A nanobody against a cyanobacterial S23 ribosomal protein

The binder covers a patch of helical surface on the S23 ribosomal protein from Cyanophyceae, together with the target's C-terminal tail. All structures and binding effects described here are computed, and none has been checked by experiment.

Target sequence: MSQFLTRKQRYIIDQLPIRLGGIAANLARVNSFGKNPKNSKLVASLLRESAWFIEWSAPDTSLEFALELVEIQRQIVRWLADWSRIWNDELEREIVLAKSQNWSESLLIRSGLLEP

Starting nanobody: QVQLQESGGGLVQAGGSLRLSCAASGRTSSNKAMGWFRQAPGKEREFVATINWSSGSTYYTDSVKGRFTISRDNAKNTVYLQMNSLKPDDTAVYYCAAAPVPFIKGVPAYFYDYWGQGTQVTVSS

In silico complex, binder last:
Amino acid sequence: MSQFLTRKQRYIIDQLPIRLGGIAANLARVNSFGKNPKNSKLVASLLRESAWFIEWSAPDTSLEFALELVEIQRQIVRWLADWSRIWNDELEREIVLAKSQNWSESLLIRSGLLEP
Amino acid sequence: QVQLQESGGGLVQAGGSLRLSCAASGRTSSNKAMGWFRQAPGKEREFVATINWSSGSTYYTDSVKGRFTISRDNAKNTVYLQMNSLKPDDTAVYYCAAAPVPFIKGVPAYFYDYWGQGTQVTVSS
């Protein structure tokens, strides 16, 4: 694999279950790394990457699932548009972490990676 | 924020056995799955086995099924790889890894956030 592939090119090589698992992993990382208030930039980058991965995977999912993914993406974009305020408000930050964890668990189930 | 330390590697004759250990320390509550990868000289790192931390469910690459067993000790935050009927093809550096989601299947290495330094396993013919 060439090191010069774009992030999108590297991501879309994987099959859909793995791609959905990648979104789930990033959202779990938002929850775990976000418990440290110093990780603002890291958490924002994980959310941004999650939104990109959703954009690159949703077309390959059913209409119902794609609509769920787009709702997650919309919320992520709204948070990022106001990130300094969101991150510096403890209640808002905790909502980001909790919602991200819930989304991670749901996506992982839908991915099929929890089954042998 | 998580440190992984492998031990138990070494030199063994074909047909022999080794048991690898990997102790996790630090903020281990984020470790939802742990696993083993290996890298032979001139090859890419490959998946060997994984264990779902809470359920204990396991998954193995085909070449080690029936010979290798992954297990865990929750109280010690330690995962083990019991390697039986070792073959020269099993010669590699074995890496312990931890992931933030509780998947069961073999997934690419980039899913794993924390890695040990590796322990050498050499199987002589």
């Amino acid at each position: 694999m060439s090191q010069f592939l774009t992030r999108k090119q590297r991501y879309i090589i994987d099959q859909l279950p793995i791609r959905l698992g990648g979104i789930a992993a990033n959202l779990a990382r938002v929850n775990s790394f976000g418990k440290n208030p110093k990780n603002s930039k890291l958490v924002a980058s994980l959310l941004r990457e999650s939104a990109w991965f959703i954009e690159w995977s949703a077309p390959d999912t059913s209409l119902e699932f794609a609509l769920e993914l787009v709702e997650i993406q919309r919320q992520i974009v709204r948070w990022l548009a106001d990130w300094s305020r969101i991150w510096n408000d403890e209640l808002e930050r905790e909502i980001v972490l909790a919602k991200s964890q819930n989304w991670s668990e749901s996506l992982l189930i839908r991915s099929g990676l929890l089954e042998p | 924020q998580v440190q992984l330390q492998e031990s138990g590697g070494g030199l063994v004759q074909a047909g022999g056995s080794l048991r690898l250990s990997c102790a996790a320390s630090g903020r281990t509550s984020s470790n939802k799955a742990m696993g083993w990868f290996r890298q032979a000289p001139g090859k890419e790192r490959e998946f060997v086995a994984t264990i779902n931390w809470s359920s204990g469910s396991t998954y193995y690459t085909d070449s080690v099924k029936g010979r290798f067993t992954i297990s865990r000790d929750n109280a010690k935050n330690t995962v083990y790889l019991q390697m039986n009927s070792l073959k020269p093809d099993d010669t590699a550096v074995y890496y312990c890894a931890a992931a933030p989601v509780p998947f069961i299947k073999g997934v690419p290495a980039y899913f794993y956030d924390y890695w040990g330094q590796g322990t050498q396993v050499t199987v002589s013919s």

Residues are numbered sequentially along each chain, without an antibody numbering scheme. The nanobody initially binds through its CDR3 loop, which lies across target I18, G21, G22, A25 and L108, meets the charged D14 and R29, and follows the tail from L113 to P116. Each candidate carries mutations in the binder and is compared with the parent, the best design up to that point.

What does D113->S do in CDR3?

Result: Predicted binding is essentially unchanged, and the parent stays. The aspartate forms a salt bridge with target R29. Serine hydrogen-bonds to that arginine instead and packs against it and target F33, so a neutral polar partner seems sufficient in this setting.

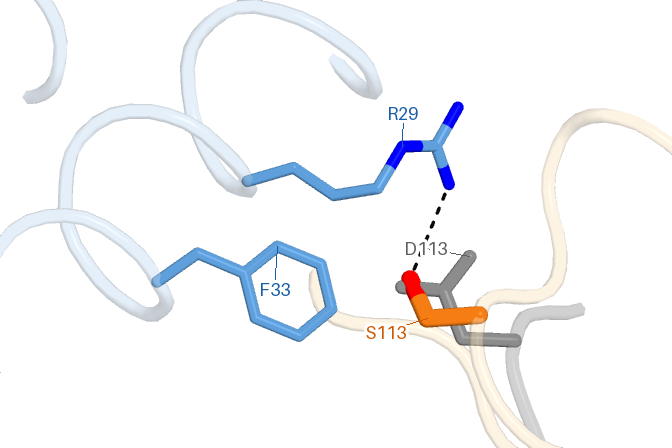
D113->S beside target R29 and F33, with the old side chain in gray, the new one in orange and target residues in blue. Throughout, dashed lines are the polar contacts of just the one model drawn; some don't hold up in repeat predictions, and the text doesn't count them.

What happens with S30->D in CDR1 plus P100->L and K105->Y in CDR3?

Result: The modelled interaction gets stronger, and this candidate becomes the parent. Binder S30 only grazes target S32, whereas aspartate hydrogen-bonds to it and forms a salt bridge with target K35. Leucine extends position 100's packing from target R29 to A28, S32 and F33. Tyrosine keeps the lysine's hydrogen bonds to the tail backbone and spreads its packing from target L113 to E115 and P116. All three add contacts, so none can take sole credit.

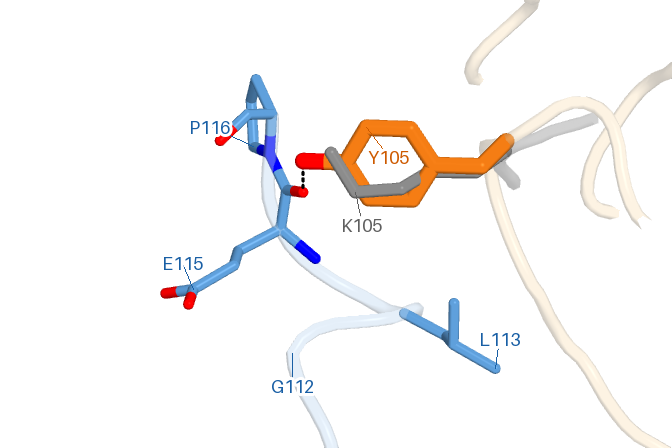
K105->Y with target G112, L113, E115 and P116.

How do V101->F, F103->Y and Y105->D fare together?

Result: Predicted binding is much weaker, and no reliable pose emerges. In the parent, V101 sits against target A25 and L108, F103 brushes target L113 and L114, and Y105 lies along the tail. Crowding at 101 or an acid near target E115 could be responsible, but the causes cannot be separated.

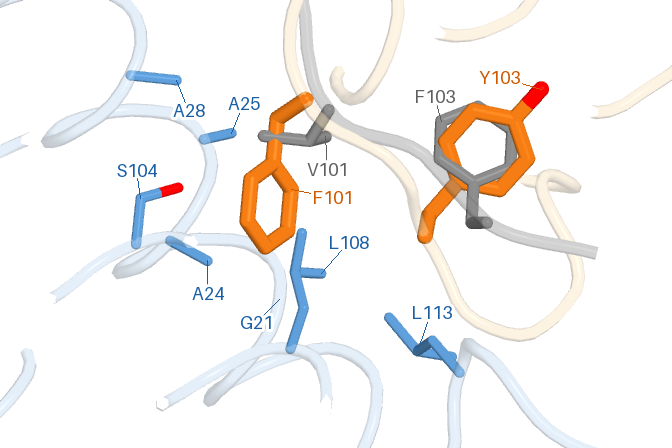
V101->F and F103->Y, laid onto the parent's pose, near target A24, A25, L108 and L113.

What is the effect of Y110->E in CDR3?

Result: The modelled interaction weakens sharply, leaving no dependable pose. The tyrosine hydrogen-bonds to target D14. Glutamate would bring a negative charge toward that aspartate, making repulsion a likely explanation.

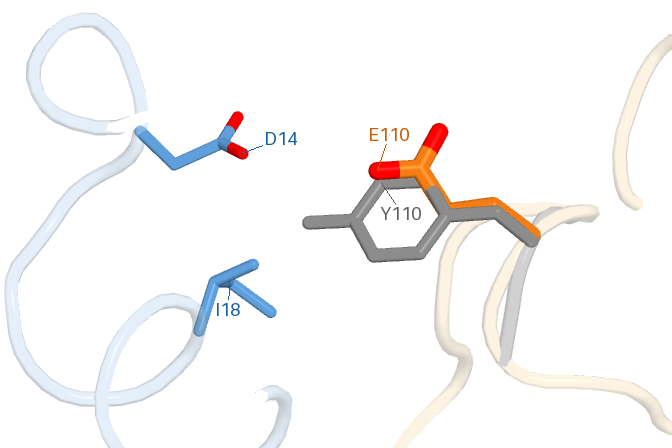
Y110->E, laid onto the parent's pose, with target D14 and I18.

And what about Y110->R?

Result: Predicted binding is stronger, and the mutation is carried forward. Arginine turns the hydrogen bond with target D14 into a salt bridge and keeps the backbone hydrogen bond to target R29. Binder F103 also settles against target L108 and L113, while binder V107 loosens from target I18. Together with the glutamate outcome, this suggests that complementary charge matters here.

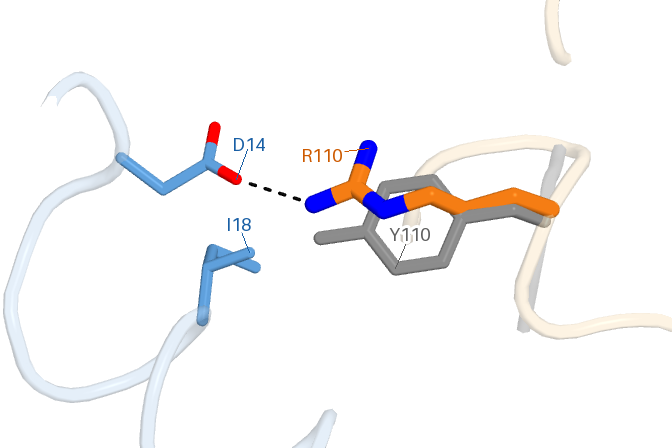
Y110->R with target D14 and I18.

What follows from combining D30->Y, V101->I and F111->W?

Result: The modelled interaction is far weaker. Tyrosine gives up the aspartate's bonds to target S32 and K35 and only skims them. The larger CDR3 side chains reach further, I101 to target A24 and W111 beyond target I18, G21 and G22 to L113, but binder F103 loses target L108. Lost polar contacts and crowding are both plausible causes.

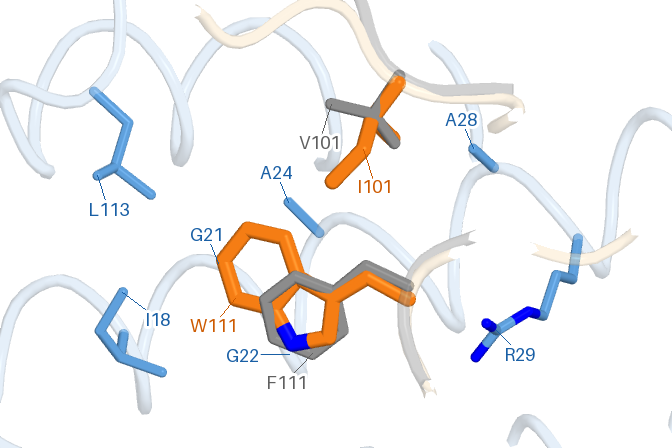
F111->W and V101->I among target I18, G21, G22, A24 and L113.

How does the binder respond to I104->P, V107->G and R110->I?

Result: Predicted binding is weaker. Proline shifts position 104's packing from target L114 and E115 to L113 and L114, and glycine removes the valine's faint touch on target I18 and L113. Isoleucine retains the backbone hydrogen bond to target R29 but cannot pair with target D14. That missing salt bridge is a reasonable suspect, though it is not tested alone here.

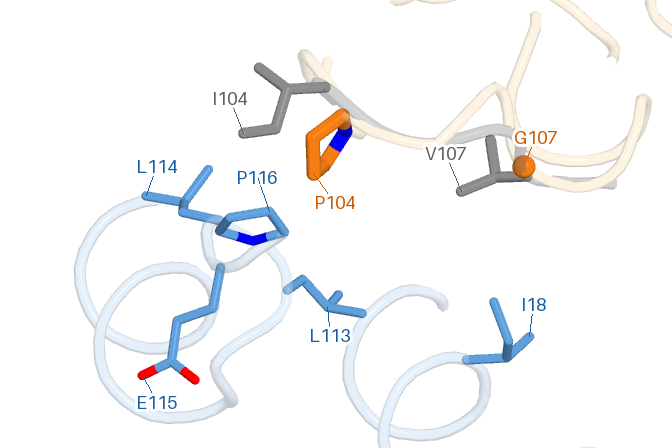
I104->P and V107->G near target I18, L113, L114 and E115.

What do D30->V and L100->N do?

Result: The modelled interaction gets much weaker. Valine makes no lasting contact where aspartate engages target S32 and K35. Asparagine trades the leucine's broad packing for hydrogen bonds to target S32 and the backbone of A28, and binder Y105 loses hold of target E115. The new bonds apparently cannot offset these combined losses.

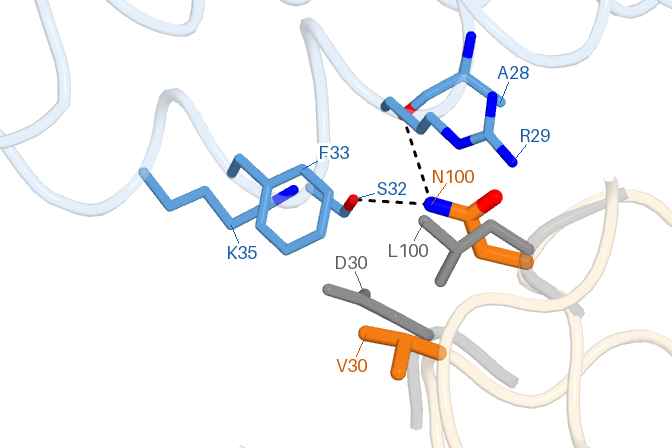
L100->N and D30->V with target A28, R29, S32, F33 and K35.

What happens when Y105->A accompanies D113->S?

Result: Predicted binding falls steeply. Alanine hardly reaches target L113, and the tyrosine's packing and hydrogen bonds along the tail vanish. Serine again replaces the salt bridge to target R29 with a hydrogen bond. Its earlier neutral outcome points toward the lost tyrosine, although that comparison used a different parent.

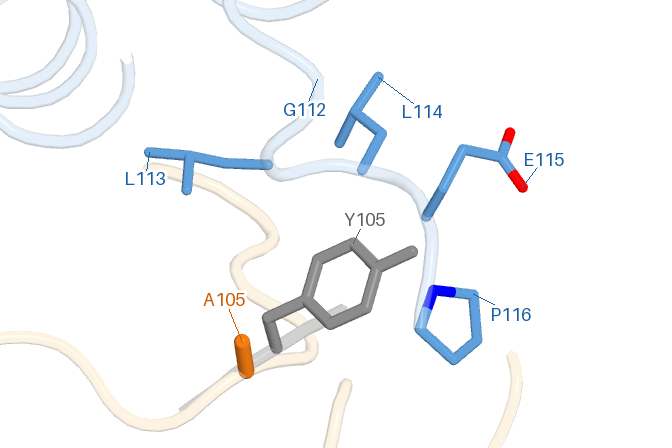
Y105->A beside the target tail from G112 to P116.

How does D113->I fare by itself?

Result: The modelled interaction is much weaker. Isoleucine still packs against target R29 and F33, but the salt bridge is gone, and binder L100 slips from target S32 and F33. Unlike serine, isoleucine offers the arginine no side-chain hydrogen bond, which suggests that this position needs a polar group.

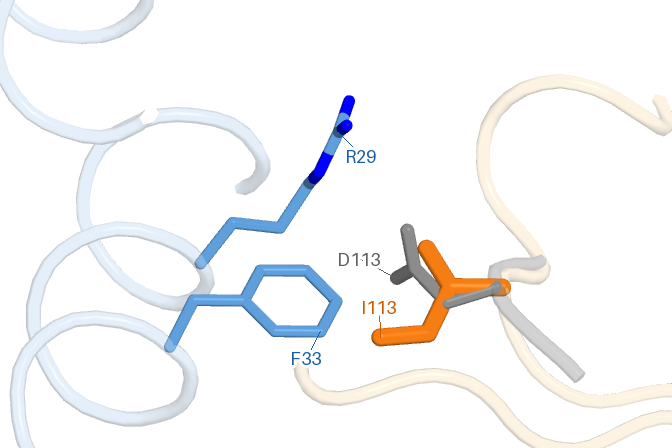
D113->I with target R29 and F33.

What comes of L100->T, I104->W and Y105->L?

Result: Predicted binding weakens greatly. Tryptophan adds packing on target P116 and a backbone hydrogen bond with target L113. However, threonine only skims the helix that L100 covers, and leucine at 105 keeps just a light touch on target L113. These losses probably outweigh any gain, leaving the tryptophan's own effect unknown.

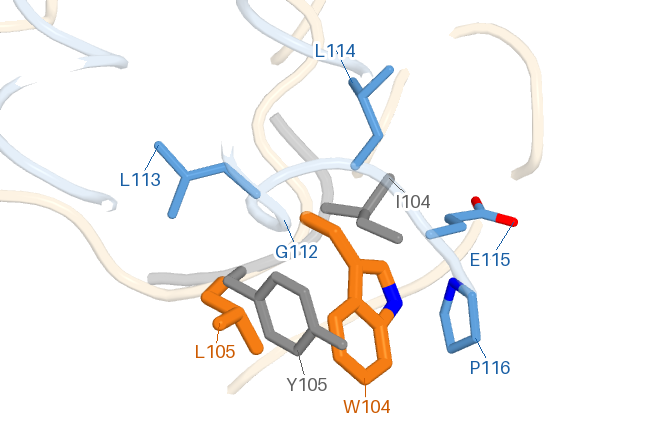
I104->W and Y105->L along target L113, L114, E115 and P116.

What does L100->S do alone?

Result: The modelled interaction becomes far weaker. Leucine fills the surface formed by target A28, R29, S32 and F33, while serine only grazes A28 and S32. Binder D30 also stops packing on target S32. This single mutation supports the idea that position 100 needs nonpolar bulk.

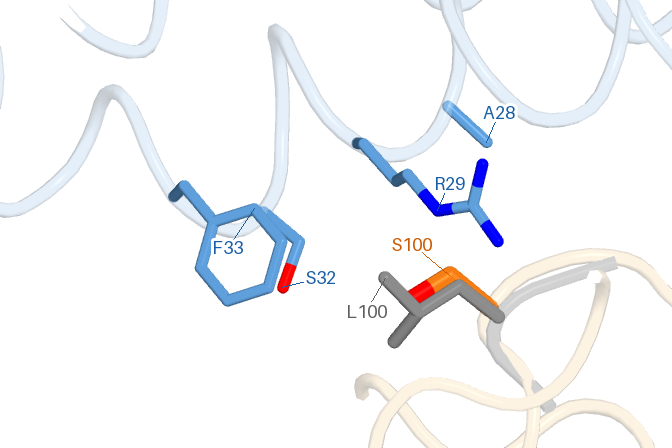
L100->S with target A28, R29, S32 and F33.

What is the effect of W53->L in CDR2 with V107->T in CDR3?

Result: Predicted binding is stronger, and both mutations pass into the new parent. Position 53 has no sustained target contact before or after, and threonine loses the valine's slight contact with target I18 and L113. The contacts do not explain the gain, and neither mutation is tested separately.

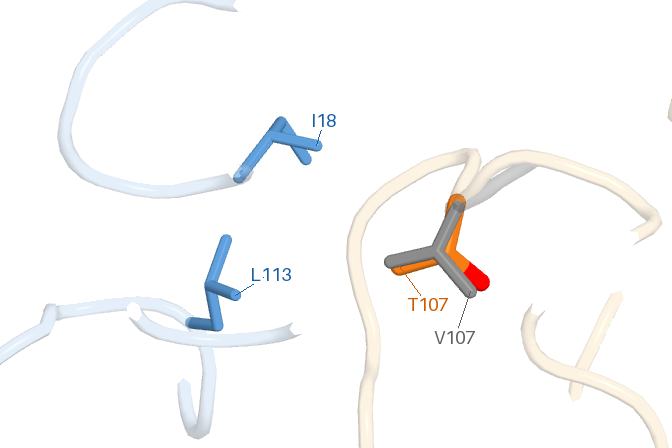
V107->T near target I18 and L113.

What happens with F103->W, Y105->D and D113->N?

Result: The modelled interaction gets much weaker, and the binder adopts a different pose. Position 103 moves from target G21, L108 and L113 to target G22 and F53. D105 leaves the tail and takes over the salt bridge to target R29, while N113 only brushes target L113 and L114. With the whole interface rearranged, no one mutation can be blamed.

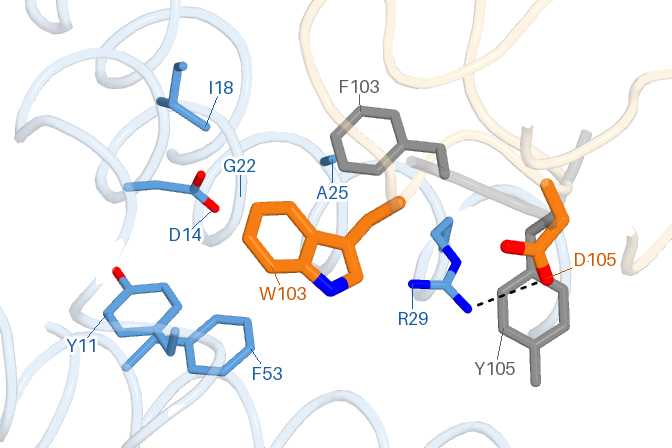
F103->W and Y105->D, with the parent laid onto the new pose, near target G22, R29 and F53.

How does L100->Y compare with the parent?

Result: Predicted binding is far weaker. Tyrosine keeps the leucine's packing on target R29, S32 and F33 but loses target A28. Since the small serine also fares poorly, the site seems to select for shape, with a branched aliphatic chain fitting better than a flat ring.

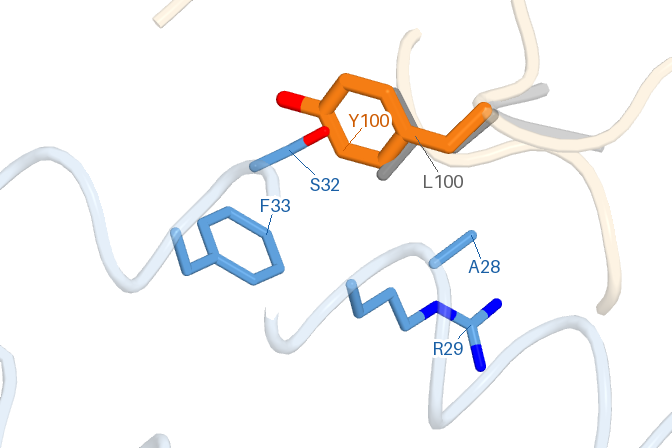
L100->Y with target A28, R29, S32 and F33.

What does R110->E do?

Result: The modelled interaction drops sharply, with no trustworthy pose. The mutation removes the salt bridge partner of target D14 and substitutes a like charge. Glutamate has now given this outcome in two parents, which fits repulsion by the aspartate.

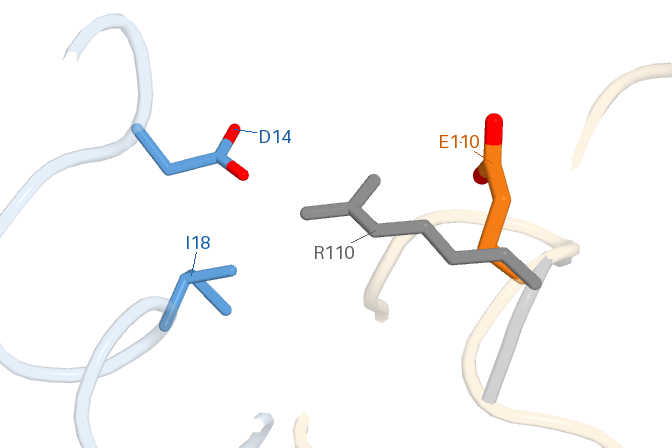
R110->E, laid onto the parent's pose, with target D14 and I18.

How do F103->H, Y105->F and R110->G fare together?

Result: Predicted binding is much weaker, and the model settles on no convincing pose. Histidine is more polar than the phenylalanine lying against target G21, L108 and L113. Position 105 loses its hydroxyl beside the tail, and glycine cannot form a salt bridge with target D14. Any of these could contribute.

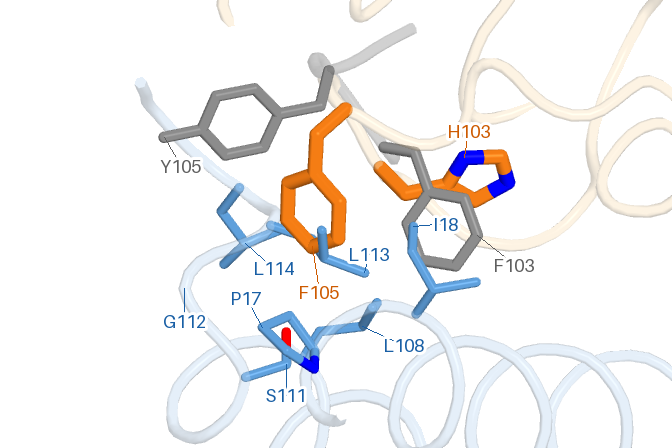
Y105->F and F103->H, laid onto the parent's pose, near target I18, L108, L113 and L114.

What follows from V101->Y?

Result: The modelled interaction weakens substantially. Tyrosine keeps the valine's contacts with target A25 and L108 and adds A24. Yet binder F103 loses target L108 and L113, and binder I104 loses target P116. The ring probably takes up room that the neighboring loop needs to lie flat.

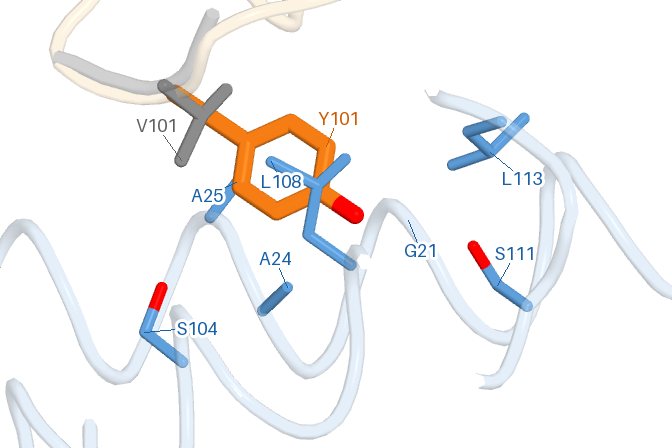
V101->Y among target G21, A24, A25, L108 and L113.

The best design overall carries S30->D, W53->L, P100->L, K105->Y, V107->T and Y110->R. Its predicted binding is much stronger than the starting nanobody's, and its interface is modelled with confidence.

Final nanobody: QVQLQESGGGLVQAGGSLRLSCAASGRTSDNKAMGWFRQAPGKEREFVATINLSSGSTYYTDSVKGRFTISRDNAKNTVYLQMNSLKPDDTAVYYCAAALVPFIYGTPARFYDYWGQGTQVTVSS

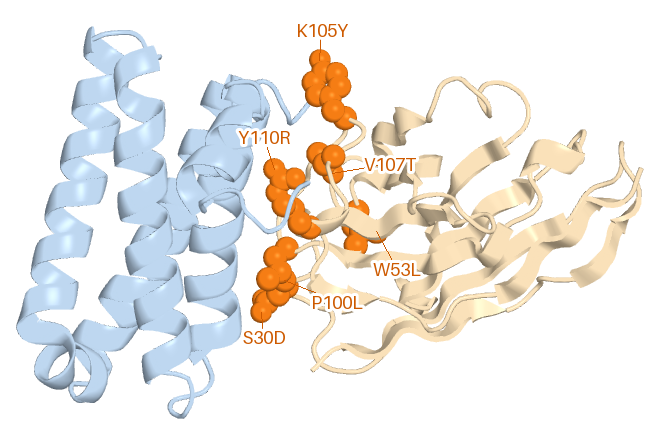
The final complex, with the target in pale blue, the binder in pale orange and side chains that differ from the start as orange spheres.

The predictions favor a closely fitted nonpolar CDR3 bordered by complementary charges. Binder position 100 does best with leucine against target A28, R29, S32 and F33, and position 101 with the compact valine against target A25 and L108. Binder P102, F103, P108 and F111 cover the neighboring surface around target I18, G21, G22 and L108, while I104 and Y105 hold the tail. Support for these latter residues comes from contacts and combined mutations, so their individual preferences are less certain.

Around that core, the models favor arginine at binder position 110 for target D14 and a polar partner at 113 for target R29, where aspartate is retained and serine is tolerated in the starting design. Aspartate at binder position 30 suits target S32 and K35, though it is never tested alone. Binder L53 and T107 are favored as a pair for reasons the contacts leave open. The predictions argue against an acid at 110, a nonpolar side chain at 113, a small or aromatic one at 100 and a large ring at 101, and every candidate that replaces Y105 is expected to bind more weakly.